# Substitutions in an antibody Fv modelled against a type I secretion domain protein

The target is a type I secretion C-terminal target domain-containing protein from Alcaligenaceae.

Target sequence: MLHGGAGSDRLDGGSGNDTLIGGKGNDTLLGGTGSDTFKWELSDQGTIAAPAVDVIKDFSTAKPADGGDILDLKDLLIGEKDGTLTQYLNFQKDGNNTVININTQGQIGQGADQKIVLENVDLTQNGTLDNQAIINDLLQKGKLDVNH

Starting Fv: VH: EVQLQESGPSLVKPSQTLSLTCSVTGDTDGYNQYSWIRKFPGNKLEYMGYIFFDGTTNYHPSLKSRISITRDTSKNQYYLQLNSVTTEDTATYYCASNNGEVWGAGTTVTVSS VL: DIVLTQSPATLSVTPGDSVSLSCRASQSVNDNLHWYQQKSHESPRLLIKYADDLESGIPSRFSGSGSGTDFTLSINSVETEDFGMYFCQQTRSNPFTFGGGTKLEIK

Modelled complex:
């Protein structure tokens, strides 16, 4: 397990199935080989006025059993219940990347307090999928962890 | 090693649009945020707004009806437009990266008839 | 709007003195409080982010502390290059606001 702490950090998991926690600030994360878990904790977010921005340079879209990576948000999303995730998460395409906008209070219409960039990954199918479809796919594949 | 330089007019007439450019060098990440901040006579600082790498903006609520922050990523330039200026918009205007990690040199704009 | 009140407005010291500058917020900003230095005819420079996180390249004689509403910037053994204006800024809520500044000047 790798933990960056405060400030802007660069974490590289290398080989094996790793857990990477960037912490506060704007971090750059590389999982490396293996099925890696990228985890956020409560208080890692910024504010809607100044969201934290973290970049995952090598997110694998395969299933975890096939070496794919996992986004672990269960400790970040305050008061989350099944069926409300679209109030917390918004996915947008930016060039070849996906930007995941997060409002940790479930008020995404007010803006994000955390952004996650998946470099060279398009979860939106060129903008054709809505947020609920993307969320459902990630949950079904075990790539998004929001349950305690 | 991000470097920022503001440019634009030093004198603007009331009711016109103030247009400033922030030219950026040394941005190797491509995920930066750029902000506009101004300093009034009397040393009062005001955060005007920002633009993220993905084009998302956030503006000071009192400026929201007259401000626009835009970008041209092919030129590494970021633009401030402030419509309908008054003499109260006279200030030194700065662009800054990532909430003030690096600041430009600033450009002084006087609004006067 | 969150009002940041800096005190004292002016602090006159001799090089080598240790000083503390205060920033008080009108409501909690958690740790979303940042400190800048601005010398005459220069742009502001970030010193401390998130109350106590020293920015890279800033001398270790600078430190920050506090949370919520009461924050302090400390300079241990002031050097001649440290004279100038010091501003606090909150980024907890929009609009972001700055304090009115503390002028650190030579006695």
């Amino acid at each position: 397990m790798l933990h960056g702490g405060a400030g802007s950090d660069r974490l590289d998991g290398g080989s094996g199935n790793d857990t990477l926690i960037g912490g506060k600030g704007n971090d750059t994360l590389l999982g490396g080989t293996g099925s890696d878990t990228f985890k956020w904790e409560l208080s890692d977010q910024g504010t809607i006025a100044a969201p934290a921005v973290d970049v995952i340079k090598d997110f694998s879209t395969a299933k975890p059993a096939d070496g794919g990576d996992i986004l672990d948000l269960k400790d970040l999303l305050i008061g989350e219940k099944d069926g409300t995730l679209t109030q917390y998460l918004n996915f947008q395409k930016d060039g070849n990347n996906t930007v995941i906008n997060i409002n940790t209070q479930g008020q995404i219409g007010q803006g994000a307090d955390q952004k996650i960039v998946l470099e060279n990954v398009d979860l939106t199918q060129n903008g054709t999928l809505d947020n609920q479809a993307i969320i459902n796919d990630l949950l079904q594949k075990g790539k998004l962890d929001v349950n305690h | 090693e991000v470097q920022l330089q503001e440019s634009g007019p030093s004198l603007v007439k009331p009711s016109q649009t103030l247009s400033l450019t922030c030219s950026v060098t040394g941005d190797t990440d491509g995920y930066n945020q750029y902000s506009w901040i101004r300093k009034f006579p009397g040393n009062k600082l005001e955060y005007m707004g920002y633009i993220f790498f993905d084009g998302t903006t956030n503006y000071h609520p009192s400026l929201k009806s007259r401000i626009s922050i835009t970008r041209d990523t092919s030129k590494n330039q970021y633009y401030l437009q402030l419509n309908s200026v008054t003499t109260e918009d006279t200030a030194t205007y700065y662009c800054a990266s990532n909430n003030g990690e690096v600041w430009g040199a600033g450009t002084t704009v006087t609004v006067s008839s | 709007d969150i009002v940041l009140t800096q005190s004292p407005a002016t602090l006159s010291v001799t090089p080598g003195d240790s000083v503390s500058l205060s920033c008080r917020a009108s409501q909690s900003v958690n740790d979303n409080l940042h400190w800048y230095q601005q010398k005459s005819h220069e742009s502001p420079r970030l010193l401390i982010k998130y109350a106590d996180d020293l920015e890279s390249g800033i001398p270790s004689r600078f430190s920050g502390s506090g949370s919520g509403t009461d924050f302090t910037l400390s300079i241990n053994s002031v050097e001649t290059e440290d004279f100038g204006m010091y501003f606090c800024q909150q980024t907890r809520s929009n609009p972001f606001t700055f304090g009115g500044g503390t002028k650190l000047e030579i006695k």

All structures and outcomes described here are computational predictions, and none is an experimental measurement.

## Step 1: H:Tyr31Arg, L:Asn94Ser and L:Phe96Leu

Together these substitutions come out ahead in the prediction and become the current lead. (H: and L: mark the heavy and light chains, each numbered sequentially; unprefixed residues belong to the target.) In CDR-H1, H:Tyr31 lies against Val55, Val117 and Glu119 and hydrogen-bonds to Asn97 and Glu119, whereas arginine retains only Val55. In CDR-L3, L:Ser94 grazes Ala49 as asparagine does, and L:Leu96 keeps Ala49 but gives up Ala50.

Elsewhere, H:Asp54 loses its salt bridge to Lys115, while H:Asp29 gains bonds to Thr28 and Lys57, and H:Glu101 to Ser8. These additions may offset the losses, but no single substitution can be credited.

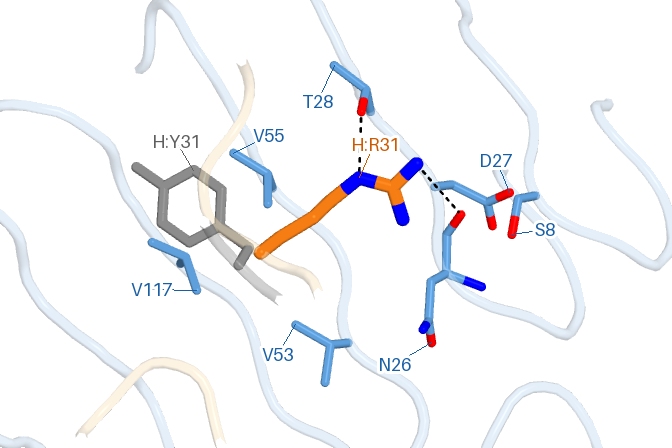
H:Tyr31Arg near Val53, Val55 and Val117, with the old side chain gray, the new one orange and target residues blue. The close-ups each come from a single predicted structure, whose polar contacts are dashed; some don't hold up in repeat predictions, and the text doesn't count them.

## Step 2: H:Phe52Tyr, H:Asp54Leu and H:Asn99Gln

This combination is predicted to be deleterious. In the current lead, H:Phe52 of CDR-H2 rests on Pro51, Val53 and Lys115, while H:Asp54 brushes Gln92, Asp94 and Lys115, and H:Asn99 of CDR-H3 brushes Ala50. The variant cannot be placed reliably, so its contacts are unknown. Leucine may be a poor match for the polar surroundings of H:54.

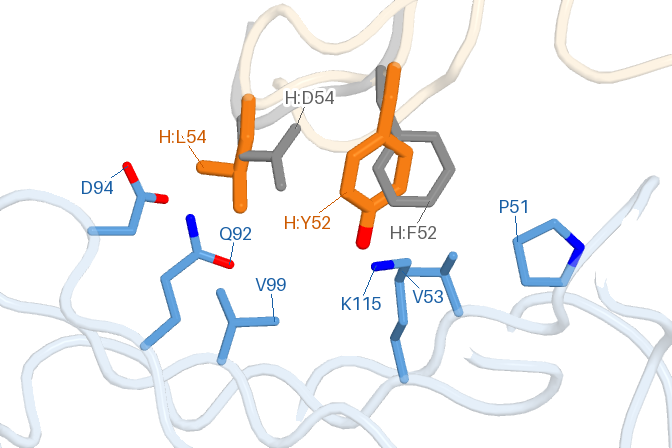
H:Phe52Tyr and H:Asp54Leu, with Pro51, Val53, Gln92, Asp94 and Lys115.

## Step 3: H:Phe52Tyr and L:Leu96Ile

The pair comes out behind in the prediction, again without a dependable binding mode. Tyrosine adds a hydroxyl to the ring beside Pro51 and Val53, and isoleucine moves the branch point of the side chain touching Ala49. H:Phe52Tyr is common to this step and the last, which casts suspicion on it, although it is not isolated.

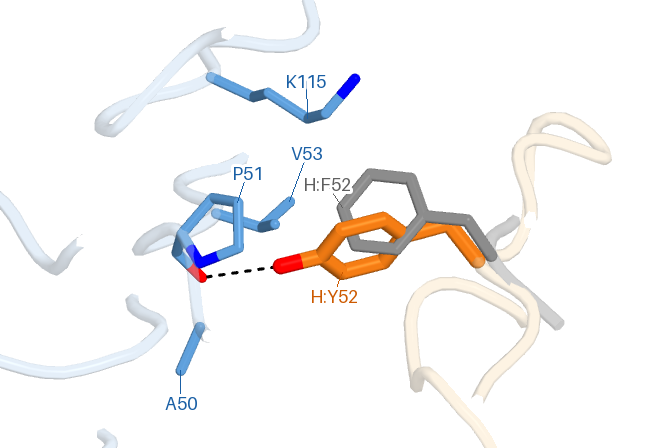
H:Phe52Tyr beside Ala50, Pro51, Val53 and Lys115.

## Step 4: H:Tyr50Asn and L:Lys49Thr

These substitutions are computed to be unfavorable. H:Tyr50 in CDR-H2 lightly touches Ile48 and Ala49, and the framework residue L:Lys49 lies against Ala6 and Gly7. Both replacements are shorter and may fail to reach those partners, but the variant's placement is too uncertain to tell.

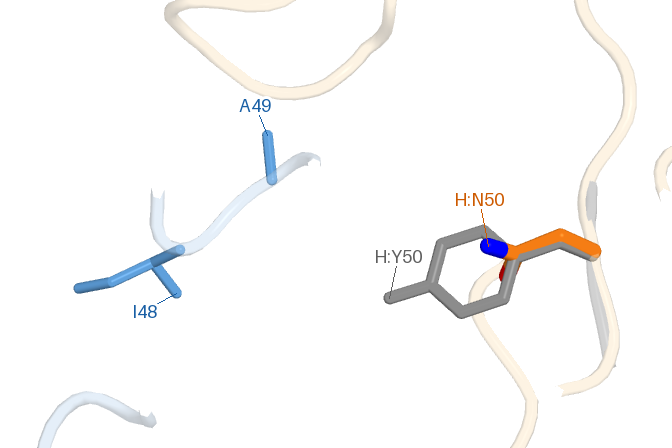
H:Tyr50Asn with Ile48 and Ala49.

## Step 5: H:Asn58Arg

This substitution is predicted to be beneficial and enters the current lead. Asparagine at this CDR-H2 position makes no lasting contact, whereas arginine hydrogen-bonds to the backbone of Ile48 and Ala49. Its length and guanidinium donors suit exposed loop carbonyls, which probably outweighs the loss of L:Leu96 packing against Ala49.

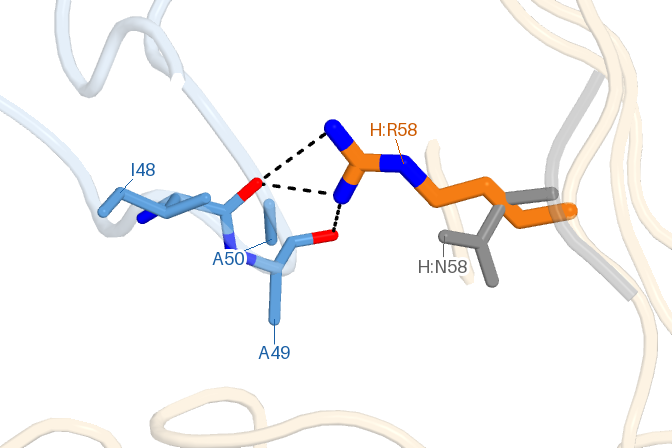
H:Asn58Arg with Ile48, Ala49 and Ala50.

## Step 6: H:Asp54Glu, L:Lys49Arg and L:Thr91Gly

The prediction puts this variant far behind. In the current lead, H:Asp54 and L:Lys49 touch the target only lightly, but L:Thr91 in CDR-L3 meets Ala50 and bonds through its backbone to Thr47. No reliable complex emerges for the variant. The first two changes preserve charge, so glycine, which removes a side chain and may loosen the loop, is a plausible but unproven cause.

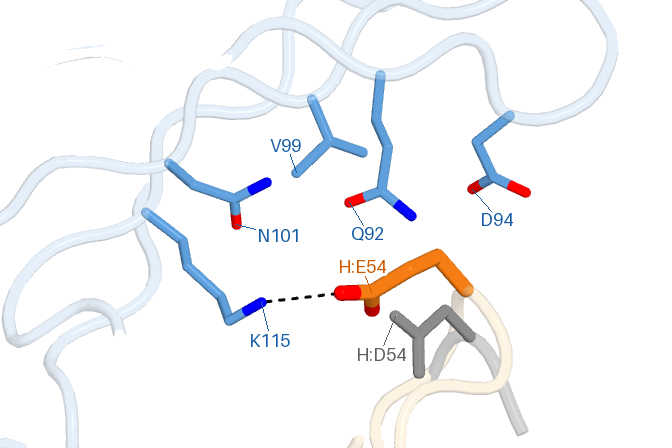
H:Asp54Glu among Gln92, Asp94, Asn101 and Lys115.

## Step 7: H:Arg31Tyr, H:Arg58Asn and L:Leu96Phe

Restoring these starting residues is computed to be unfavorable. H:Arg31, which in the current lead contacts Val55 and Val117 and forms a salt bridge with Glu119, gives way to a tyrosine that engages the same residues. L:Phe96 meets Ala49 more fully than leucine, but H:Asn58 forfeits the backbone bonds made by arginine.

The H:Asp29–Lys57 and L:Asp31–Lys24 salt bridges and the H:Glu101–Ser8 bond also disappear. Added packing by H:Tyr50 and H:Phe52 apparently does not compensate.

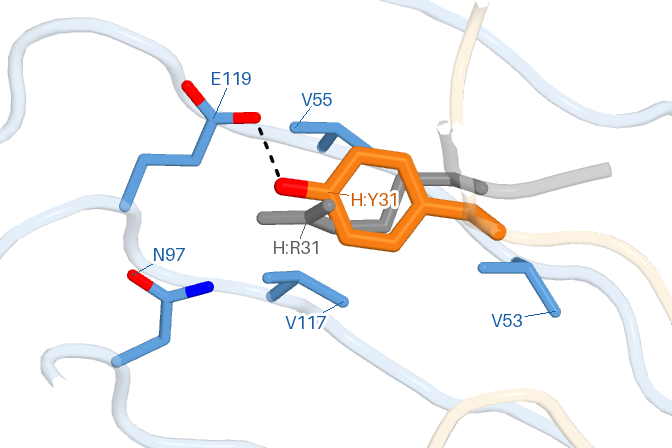
H:Arg31Tyr with Val55, Asn97, Val117 and Glu119.

## Step 8: H:Arg31Tyr

On its own, this reversion comes out ahead in the prediction and is carried forward. Tyrosine keeps the contacts with Val55 and Val117, trades the Glu119 salt bridge for packing and a hydrogen bond, and also bonds to Asn97. A ring tipped with a hydroxyl appears well matched to strand valines bordered by polar groups. The result suggests that step 1 gains despite its arginine, and that step 7 suffers from its other reversions.

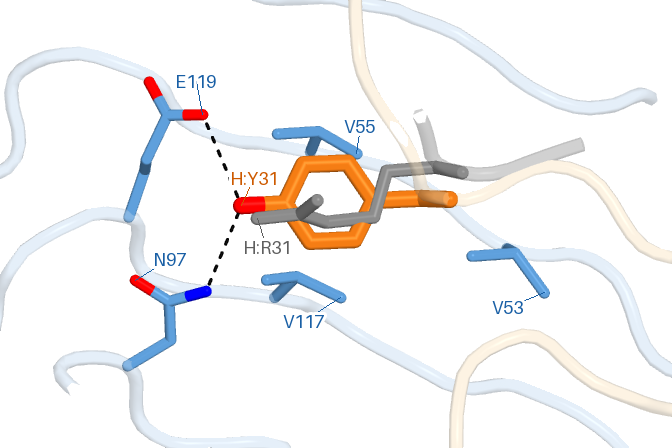
H:Arg31Tyr alongside Val53, Val55, Asn97, Val117 and Glu119.

## Step 9: H:Phe53Val, L:Asp53Gly and L:Thr91Ile

This set is predicted to be strongly deleterious. H:Phe53 in CDR-H2 covers Val53, Val99, Lys115 and Val117, whereas valine merely skims Asp94. In CDR-L2, L:Gly53 loses the aspartate's contact with Ala6. L:Ile91 preserves the interactions with Thr47 and Ala50, so uncovering the hydrophobic strand surface is the likeliest explanation.

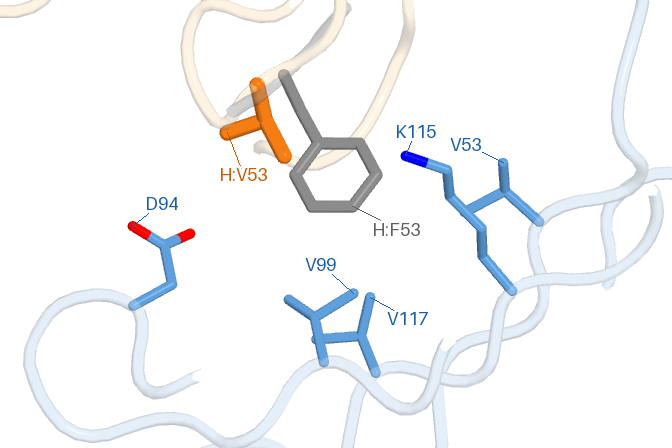
H:Phe53Val with Val53, Asp94, Val99, Lys115 and Val117.

## Step 10: L:Leu96Phe

This single reversion is computed to be highly unfavorable. Leucine only grazes Ala49, yet with phenylalanine the Fv has no well-defined position on the target. The contacts do not explain this, and since the ring is accommodated in the starting design, its effect probably depends on the surrounding residues.

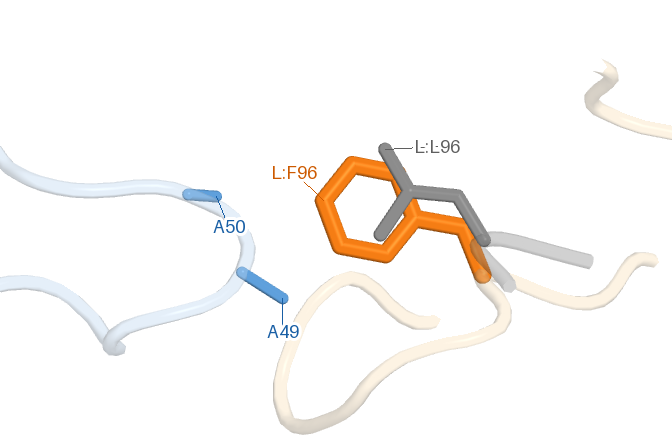
L:Leu96Phe beside Ala49 and Ala50.

## Step 11: L:Asp31Phe and L:Tyr50Arg

The variant falls behind the current lead in the prediction. L:Asp31 in CDR-L1 forms a salt bridge with Lys24, while phenylalanine finds no stable partner. In CDR-L2, L:Arg50 lies against Lys24 as tyrosine does. Removing a negative charge and adding a positive one beside this lysine plausibly accounts for the decline.

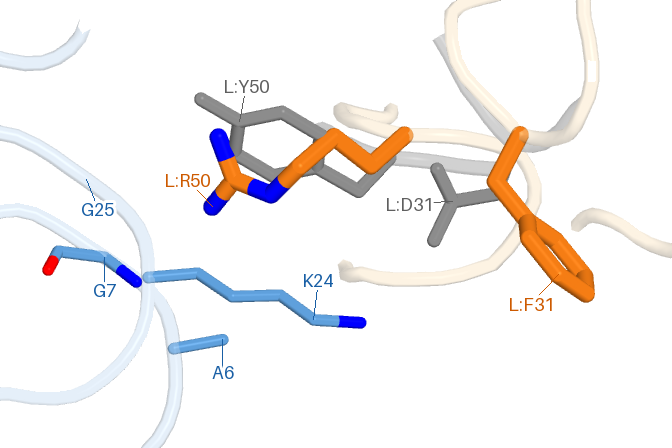
L:Tyr50Arg and L:Asp31Phe with Ala6, Gly7, Lys24 and Gly25.

## Step 12: H:Phe52Asp and L:Leu96Phe

This pair is computed to be favorable and becomes the current lead. H:Phe52, by now packed only against Pro51, is replaced by an aspartate that forms a salt bridge with Lys115. The Fv shifts, and L:Phe96 settles against Ile48 and Ala49. H:Tyr31 gains Val53 but loses its bond to Asn97, H:Gln33 bonds to the Ala49 backbone, H:Asp54 bonds to Gln92, and H:Asp29 releases Thr28 and Lys57.

Because L:Leu96Phe alone fares so poorly in the same background, H:Phe52Asp makes the difference, perhaps by anchoring an orientation that accommodates the ring. Its effect alongside L:Leu96 is untested.

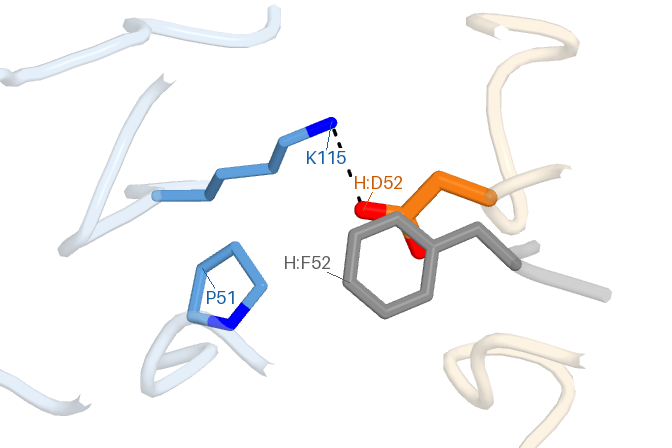
H:Phe52Asp with Pro51 and Lys115.

## Step 13: H:Arg58Glu, H:Asn98Leu and L:Ser94Ile

A strongly deleterious effect is predicted for these substitutions. In the shifted complex, H:Arg58 bonds to the Gly109 backbone and lies along Gln110 and Gly111, while H:Asn98 in CDR-H3 and L:Ser94 just reach Ala50 and Ile48, respectively. The variant yields no trustworthy placement. Glutamate cannot donate a hydrogen bond to a carbonyl, making it the leading suspect, though the new hydrophobic side chains may contribute.

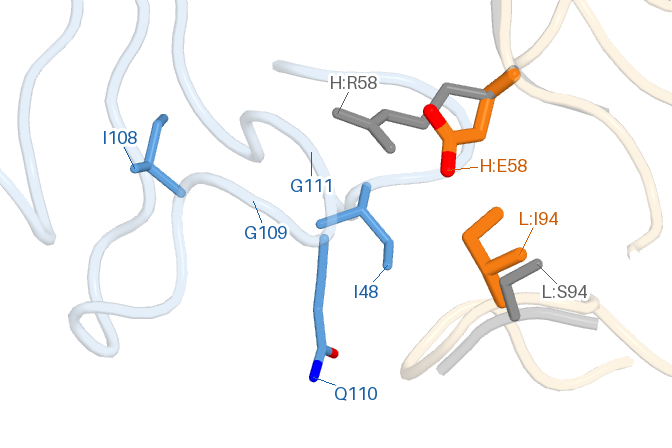
H:Arg58Glu and L:Ser94Ile laid onto the earlier design's pose, with Ile48, Gly109, Gln110 and Gly111.

## Step 14: H:Tyr50Trp

Tryptophan comes out far behind in the prediction. It packs against Ile48, where tyrosine only brushes Ile48 and Ala49, but the Fv moves. H:Tyr31 exchanges its Glu119 bond for bonds to Asp94 and Asn97 and leaves Val53, while H:Phe53 leaves Val117. The larger ring appears to gain local contact at the expense of the fit across the strands.

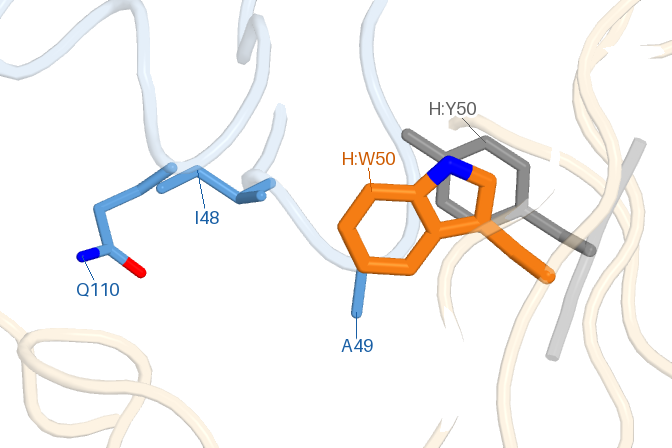
H:Tyr50Trp with Ile48, Ala49 and Gln110.

## The resulting design and the target's preferences

The best design is that of step 12, which differs from the start by H:Phe52Asp, H:Asn58Arg and L:Asn94Ser. It comes out far ahead of the start in the prediction, with a confidently modelled interface.

Final Fv: VH: EVQLQESGPSLVKPSQTLSLTCSVTGDTDGYNQYSWIRKFPGNKLEYMGYIDFDGTTRYHPSLKSRISITRDTSKNQYYLQLNSVTTEDTATYYCASNNGEVWGAGTTVTVSS VL: DIVLTQSPATLSVTPGDSVSLSCRASQSVNDNLHWYQQKSHESPRLLIKYADDLESGIPSRFSGSGSGTDFTLSINSVETEDFGMYFCQQTRSSPFTFGGGTKLEIK

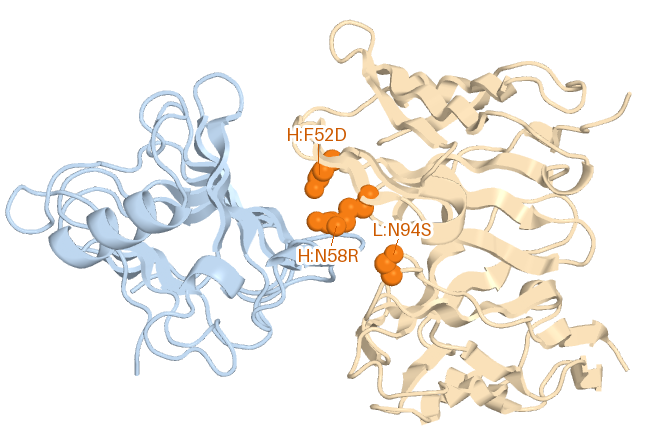
The final complex, with the target pale blue, the binder pale orange and side chains that differ from the start as orange spheres.

The predictions favor aromatic coverage of the strand surface formed by Val53, Val55, Val99 and Val117, supplied by H:Phe53 and by H:Tyr31, whose hydroxyl reaches Glu119. Beside this patch they favor aspartates at H:52 and H:54 to pair with Lys115, and at H:58 a long hydrogen-bond donor, arginine, to reach the target's backbone.

The loop from Gly46 to Ala49 is held by H:Gln33, H:Asn99, L:Asn32, L:Tyr50, L:Thr91 and L:Phe96, combining polar bonds around Thr47 with packing on Ile48 and Ala49. Phenylalanine at L:96 is favored only in context, here with H:Asp52.

The clearest substitution to avoid is tryptophan at H:50. With less certainty, because they occur only in combinations, the predictions also disfavor a small residue at H:53, tyrosine at H:52, an acid at H:58, glycine at L:91 and added positive charge near Lys24.